# Side-chain changes in a minibinder for YbeY

The chosen site on endoribonuclease YbeY from Rhodospirillales mixes aromatic and aliphatic side chains with acidic and basic ones. A binder must cover the nonpolar surface while compensating any polar groups it strips of water.

Target sequence: MSINLEIRHKNWINLVGDPKGLCLCAARAALKSVGVSGQNIEIGVILADNKFVQILNQKWRGKDFPTNVLAFPNQERHDDLSRLNLLGDIVIAAGVVKQEAKDQKKTISDHVAHMIVHGTLHLLGYDHISEKSAVEMELLEINALSGINIANPYFSN

Starting 66-residue minibinder: LSDLKFSDYRSMVRFAIRLADQYMEENGLDGLSDDEVTDLFAKFLDEVEKENPSEEVRRSGRIYVN

Computed backbone of the complex, before any changes:
Amino acid sequence: MSINLEIRHKNWINLVGDPKGLCLCAARAALKSVGVSGQNIEIGVILADNKFVQILNQKWRGKDFPTNVLAFPNQERHDDLSRLNLLGDIVIAAGVVKQEAKDQKKTISDHVAHMIVHGTLHLLGYDHISEKSAVEMELLEINALSGINIANPYFSN
Amino acid sequence: LSDLKFSDYRSMVRFAIRLADQYMEENGLDGLSDDEVTDLFAKFLDEVEKENPSEEVRRSGRIYVN
């Protein structure tokens, strides 16, 4: 699998030492948790600032504030894994993720890995709209993160 | 821009990024703050959306949040 990484906020290099390596490791873990081969899969990642994410959140959802992560699925090839399949883009807000990592007493890298796992599962069609789908998605995230030695993000009650 | 087709909102966003970066390069704007770069992106995204009024594209994709 491959990561198409775009850095739109200069400070990301200081927040995470190897952003492309982290994204690749986390996305592979997400694919493994659902039993999907990474062969012929590409994911776009945009490491941005809060304002960039706020603009997208406002334009698409009418919400005039940033969120930690947005996932934009590619509509054409989501269900055909026999060819090169661009799943979509994951967009992460540096300021939100940094503050959340501080509040949750985790490293920024661990929290970013969780955001990549979360976004990757969304690109694969998982959601957390119902209680059942939320439990399923959270279990997949826990399993994926455990496979890369990151603690259960939901254990803190 | 009117000849371009986008299959999803993701593609429009990526194209707007490219336009902003090209504009900065062509005009020697290598000293912009991240806020100014983001404002330029937002301006180009508005232009792409206006010149490509594909409501189907904007509504066909799901955007997921945490």

All structures and binding changes below are a model's predictions for each variant, not measurements. Each mutant was built from and compared with the template, the best design up to that point. Mutations are always in the binder, and target residues are identified as such.

## 1. D34→L and L45→Q

These helix 2 mutations caused a large predicted loss. D34 had hydrogen-bonded to target H9 and the target K10 backbone, and L45 had rested against target K59. The mutant could not be placed reliably, but removing a hydrogen-bonding side chain and making a nonpolar contact polar were both plausible costs.

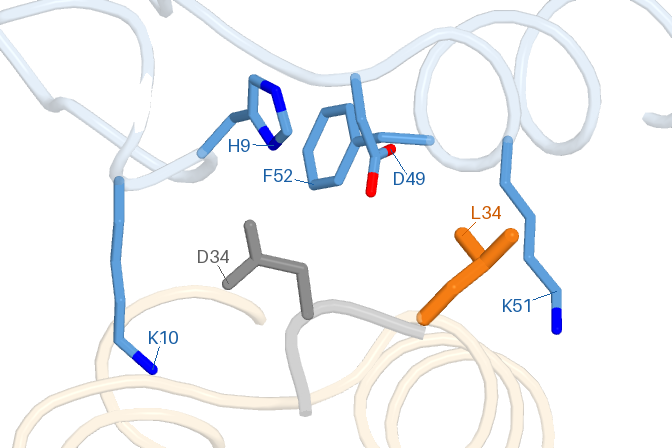
D34→L near target H9, K10 and D49, with the mutant overlaid on the earlier pose (old side chain gray, new orange, target blue). The close-ups each come from a single predicted structure, whose polar contacts are dashed; the text goes by what most predictions agree on, which may be fewer bonds.

## 2. S7→I and R10→E

Predicted affinity decreased with S7→I and R10→E. In helix 1, R10 had formed a salt bridge with target D89. Glutamate gained a hydrogen bond to target N74 but put a negative charge beside that aspartate, probably causing repulsion. Loop residue S7 had contacted target E76, whereas isoleucine only grazed target Q75.

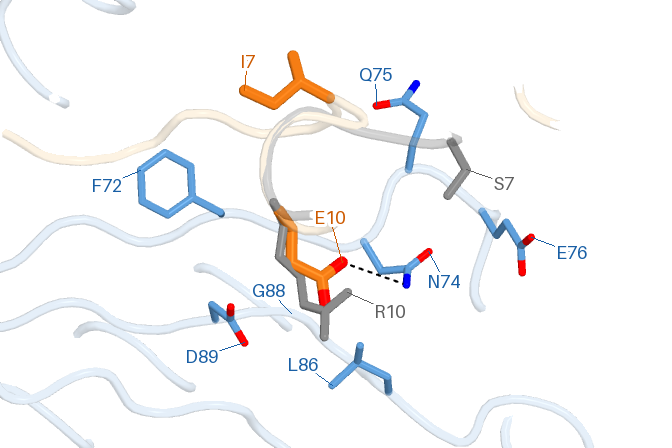
R10→E and S7→I near target N74, Q75, E76 and D89.

## 3. F41→K and G61→M

The calculation strongly disfavored F41→K with G61→M and gave no reliable binding geometry. F41, in helix 2, had lain against target F52 and L56, a nonpolar surface likely ill-suited to lysine. Loop residue G61 had made little contact, although replacing glycine can restrict a backbone.

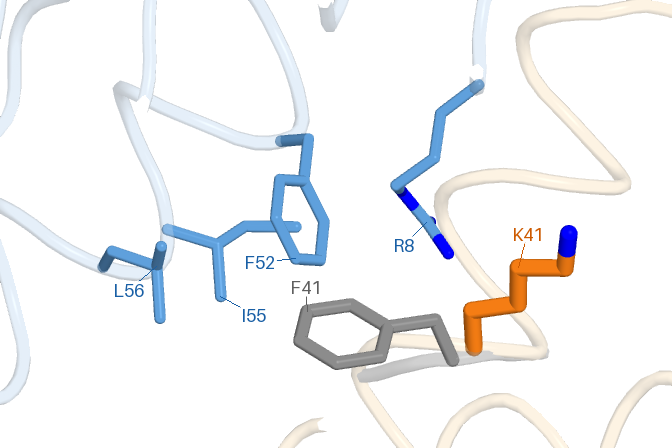
F41→K near target F52, I55 and L56.

## 4. S60→A and V65→A

S60→A with V65→A produced a predicted gain, and this mutant became the template. A60, in helix 3, settled against target Q75, which serine had only brushed. Loop residue A65 gave up target T67 but retained the contact with target R61 and a backbone hydrogen bond to target H128. Binder M12 and V13 also reached target W60, suggesting a closer overall fit.

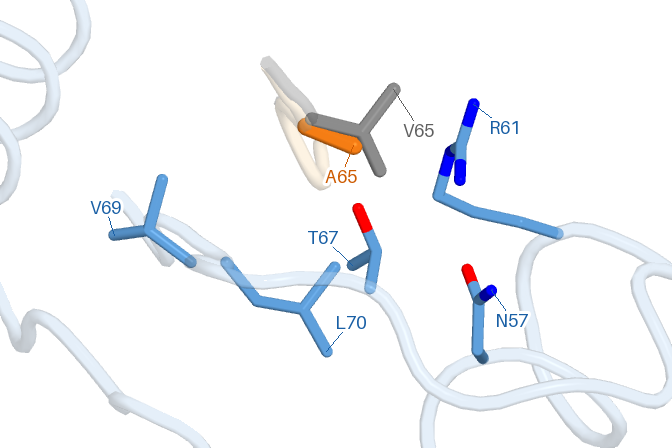
V65→A near target R61 and T67.

## 5. S2→K and V13→I

The modelled interface improved with S2→K and V13→I, and both were carried forward. In helix 1, V13 had contacted target L56 and W60; isoleucine, one carbon larger, reached target F72 as well. Position 2 had no persistent contact in either form. Better filling of the nonpolar patch was the likelier explanation, although it was not tested alone.

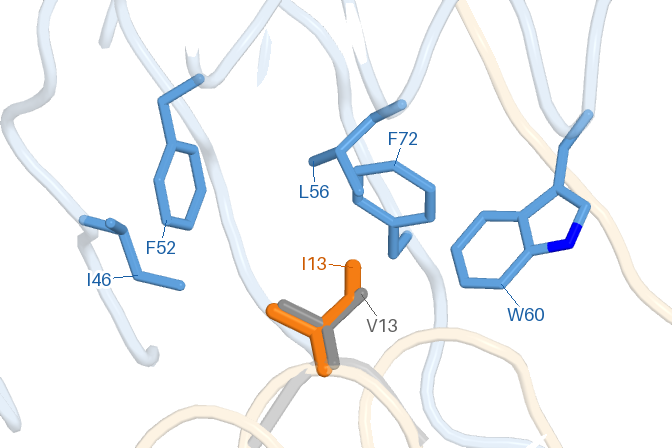
V13→I near target L56, W60 and F72.

## 6. L32→Y and Y64→V

The L32→Y, Y64→V mutant underperformed in silico. V64 preserved the loop's backbone hydrogen bond with target A71 and its contact with target H122, but lost target P73. Aromatic rings pack well against proline, so that loss may have mattered. Loop position 32 remained at the fringe of target K10, and binder D35 lost its salt bridge with target K51.

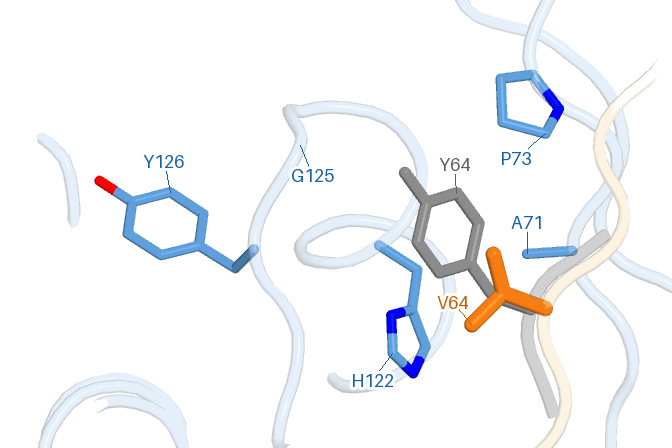
Y64→V near target A71, P73 and H122.

## 7. D39→Y and F41→V

Predicted affinity fell sharply with D39→Y and F41→V, both in helix 2. D39 had formed a salt bridge with target K51, while tyrosine found no lasting partner. V41 still met target F52 but no longer reached target L56. Lost charge pairing and reduced nonpolar coverage could each have contributed.

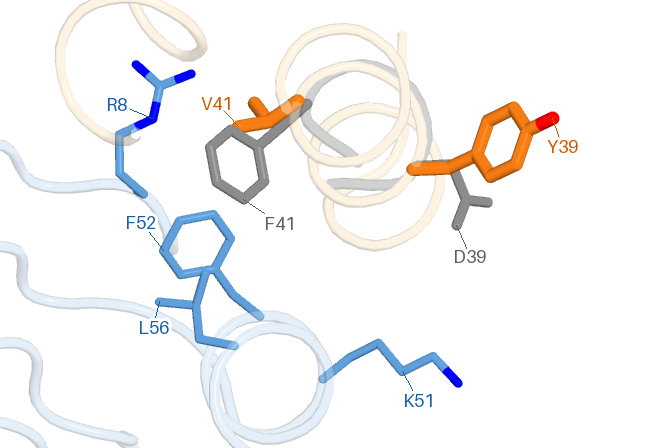
F41→V and D39→Y near target K51, F52 and L56.

## 8. D34→E and D35→S

D34→E with D35→S left predicted binding essentially unchanged, and the template was retained. E34 kept the hydrogen bonds to target H9 and the target K10 backbone, but lost a salt bridge with that lysine and approached the like-charged target D49. S35 replaced a salt bridge to target K51 with hydrogen bonds. This end of helix 2 appeared to tolerate alternative polar partners.

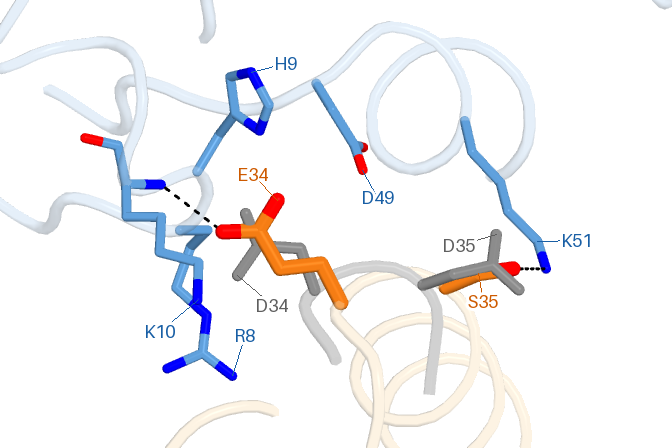
D34→E and D35→S near target H9, K10, D49 and K51.

## 9. D8→E and R14→H

A large predicted loss followed D8→E and R14→H. Loop residue D8 had hydrogen-bonded to the target Q75 backbone, whereas glutamate made no stable contact. In helix 1, R14 had bonded to the target N4 backbone and formed a salt bridge with target D89. Histidine, shorter and mostly neutral, offered that aspartate only a hydrogen bond. The binder also shifted, separating its Y9 from target W60 and F72.

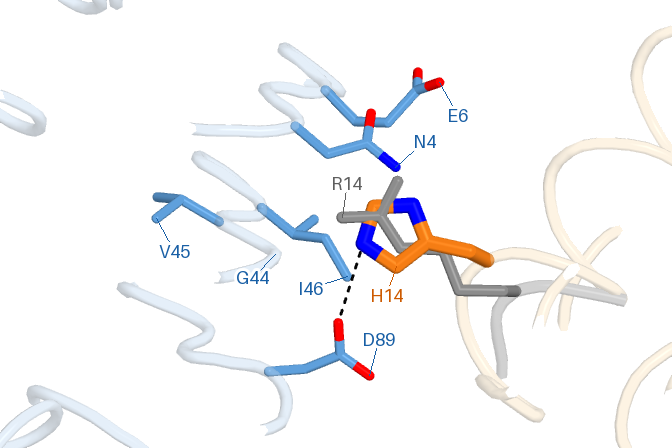
R14→H near target N4, E6, I46 and D89.

## 10. I13→L and L45→H

With I13→L and L45→H, the modelled interface deteriorated severely and no dependable pose emerged. I13 had contacted target L56, W60 and F72, and L45 had contacted target K59 and W60. Leucine branches differently from isoleucine and histidine is more polar than leucine, so either might have disturbed packing around the tryptophan.

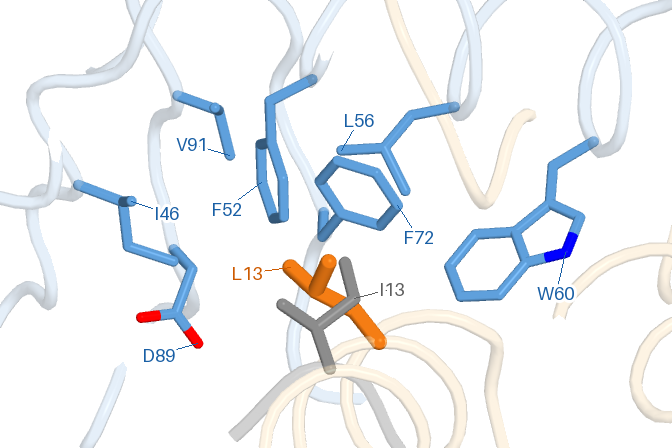
I13→L near target L56, W60 and F72.

## 11. I13→K and L45→E

I13→K with L45→E was strongly disfavored by the calculation, and the binder's placement was uncertain. Both mutations put charges where aliphatic side chains had covered target W60. Burying those charges would presumably be costly, even with target K59 near the glutamate.

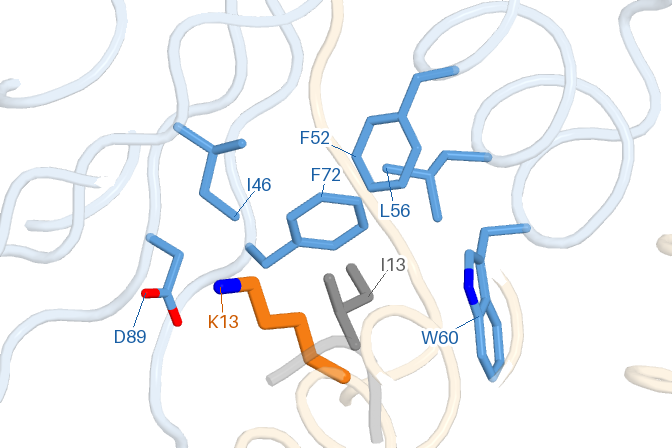
I13→K near target L56, W60 and F72.

## 12. M12→I and K50→R

The M12→I, K50→R mutant outperformed the template in silico and replaced it. In helix 1, I12 contacted target W60 as methionine had, while position 50 in helix 2 had no consistent partner before or after. Binder L32 gained a backbone hydrogen bond to target K10. The contacts at the mutated positions did not explain the gain.

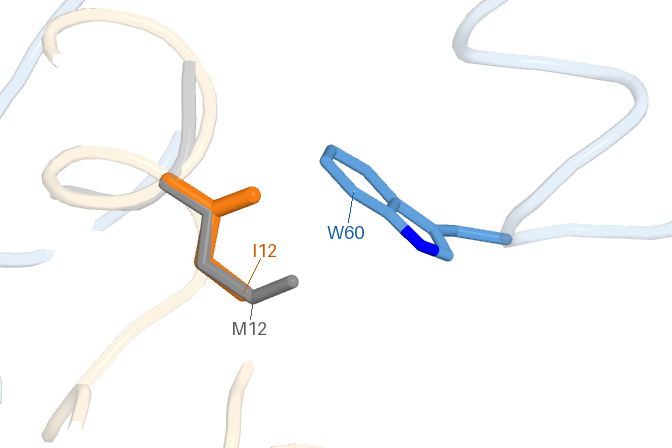
M12→I beside target W60.

## 13. I12→M and I13→V

Restoring the starting residues with I12→M and I13→V greatly decreased predicted affinity. M12 still touched target W60, but V13 kept only target L56 and W60 and lost target F72. This agreed with a preference for isoleucine at position 13, although the two reversions were not separated.

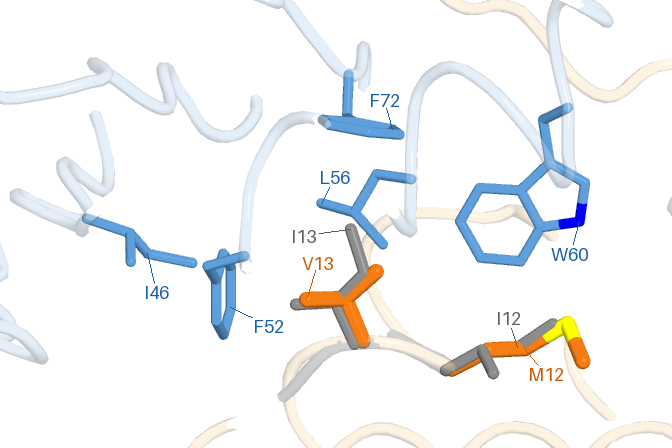
I13→V and I12→M near target L56, W60 and F72.

## 14. G61→I and I63→V

The loop mutations G61→I and I63→V gave a large predicted loss. I61 reached target W60, and V63 kept the contacts with target W60, R61 and F72 while adding target L70. However, the binder moved, and its S7 and D8 lost their hydrogen bonds to target E76 and Q75. Bulk in place of glycine may have forced this rearrangement.

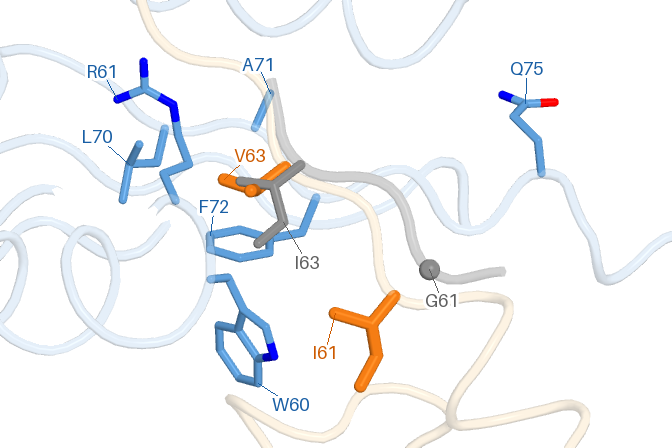
I63→V and G61→I near target W60, R61, L70 and F72.

## 15. D8→S and R10→L

The modelled interface deteriorated substantially with D8→S and R10→L. S8 stayed against target Q75 but lacked aspartate's hydrogen bond to its backbone. L10 preserved most of arginine's packing, including target L86 and G88, but could not form the salt bridge with target D89. Packing alone seemed insufficient in this region.

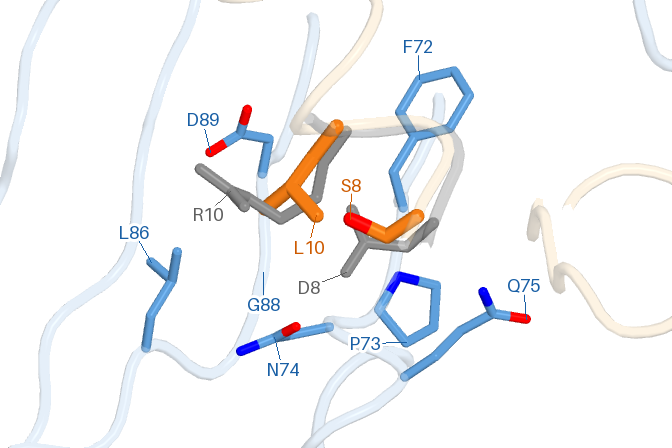
R10→L and D8→S near target Q75, L86, G88 and D89.

## 16. D34→K and F41→Y

Predicted affinity dropped steeply with D34→K and F41→Y, and the complex could not be modelled reliably. Lysine replaced the aspartate that had bonded to target H9 and K10, bringing positive charge toward the latter. Tyrosine added a hydroxyl to the ring that had contacted target F52 and L56. Either could have been disruptive.

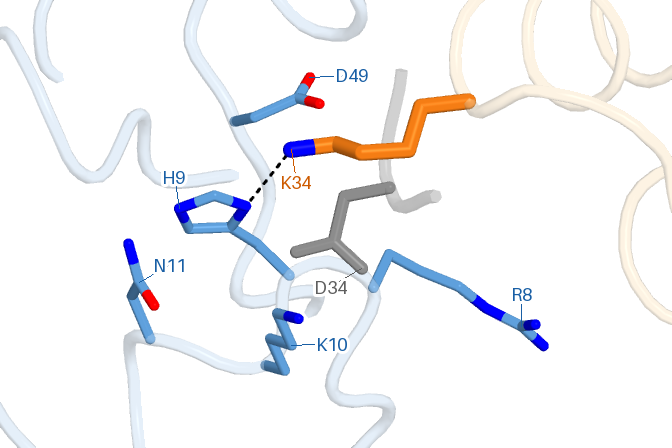
D34→K near target R8, H9 and K10.

## 17. F41→Y and R62→Y

The F41→Y, R62→Y mutant underperformed by a wide margin in silico. Y41 hydrogen-bonded to target R8 and stayed against target F52 but lost target L56, perhaps because its hydroxyl drew the ring toward a polar partner. Loop residue R62 had contacted target P73, whereas tyrosine only skimmed target A71.

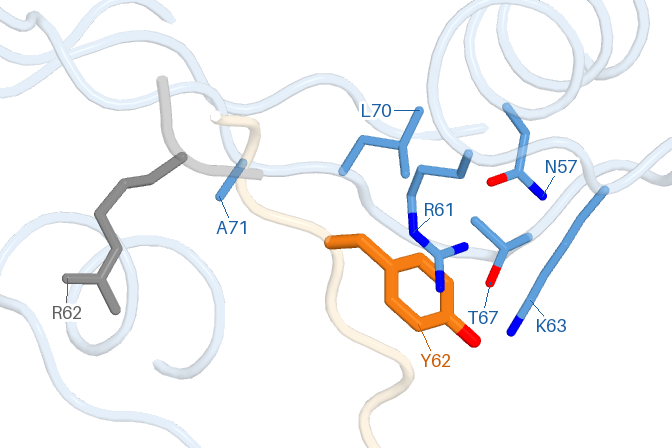
R62→Y near target R61, L70 and A71, with the old binder overlaid on the new pose.

## Preferences of the site

The best design was mutant 12, which carried S2→K, M12→I, V13→I, K50→R, S60→A and V65→A. It showed a large predicted gain over the start and a confidently modelled interface.

Final sequence: LKDLKFSDYRSIIRFAIRLADQYMEENGLDGLSDDEVTDLFAKFLDEVERENPSEEVRRAGRIYAN

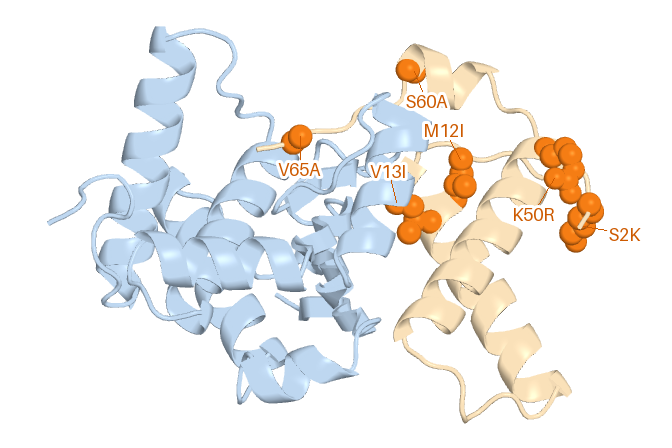
The final complex, with the target pale blue, the binder pale orange and side chains differing from the start as orange spheres.

Because mutations came in pairs, preferences at single positions remain inferences. The predictions favored well-fitted nonpolar coverage of target F52, L56, W60 and F72, supplied by binder I12, I13, F41 and L45 alongside Y9 and I63. Around this core, they favored arginines at binder positions 10 and 14 facing target D89, aspartate at 8 bonding to the target Q75 backbone, an acidic residue at 34 beside target H9 and K10, and aspartate at 39 facing target K51. Near the binder's C-terminus, they favored alanines at 60 and 65, glycine at 61, and tyrosine at 64 against target P73.

The calculations argued against charged, polar or smaller replacements at binder positions 13, 41 and 45, against added bulk at 61, and against removing the positive charges that paired with target D89.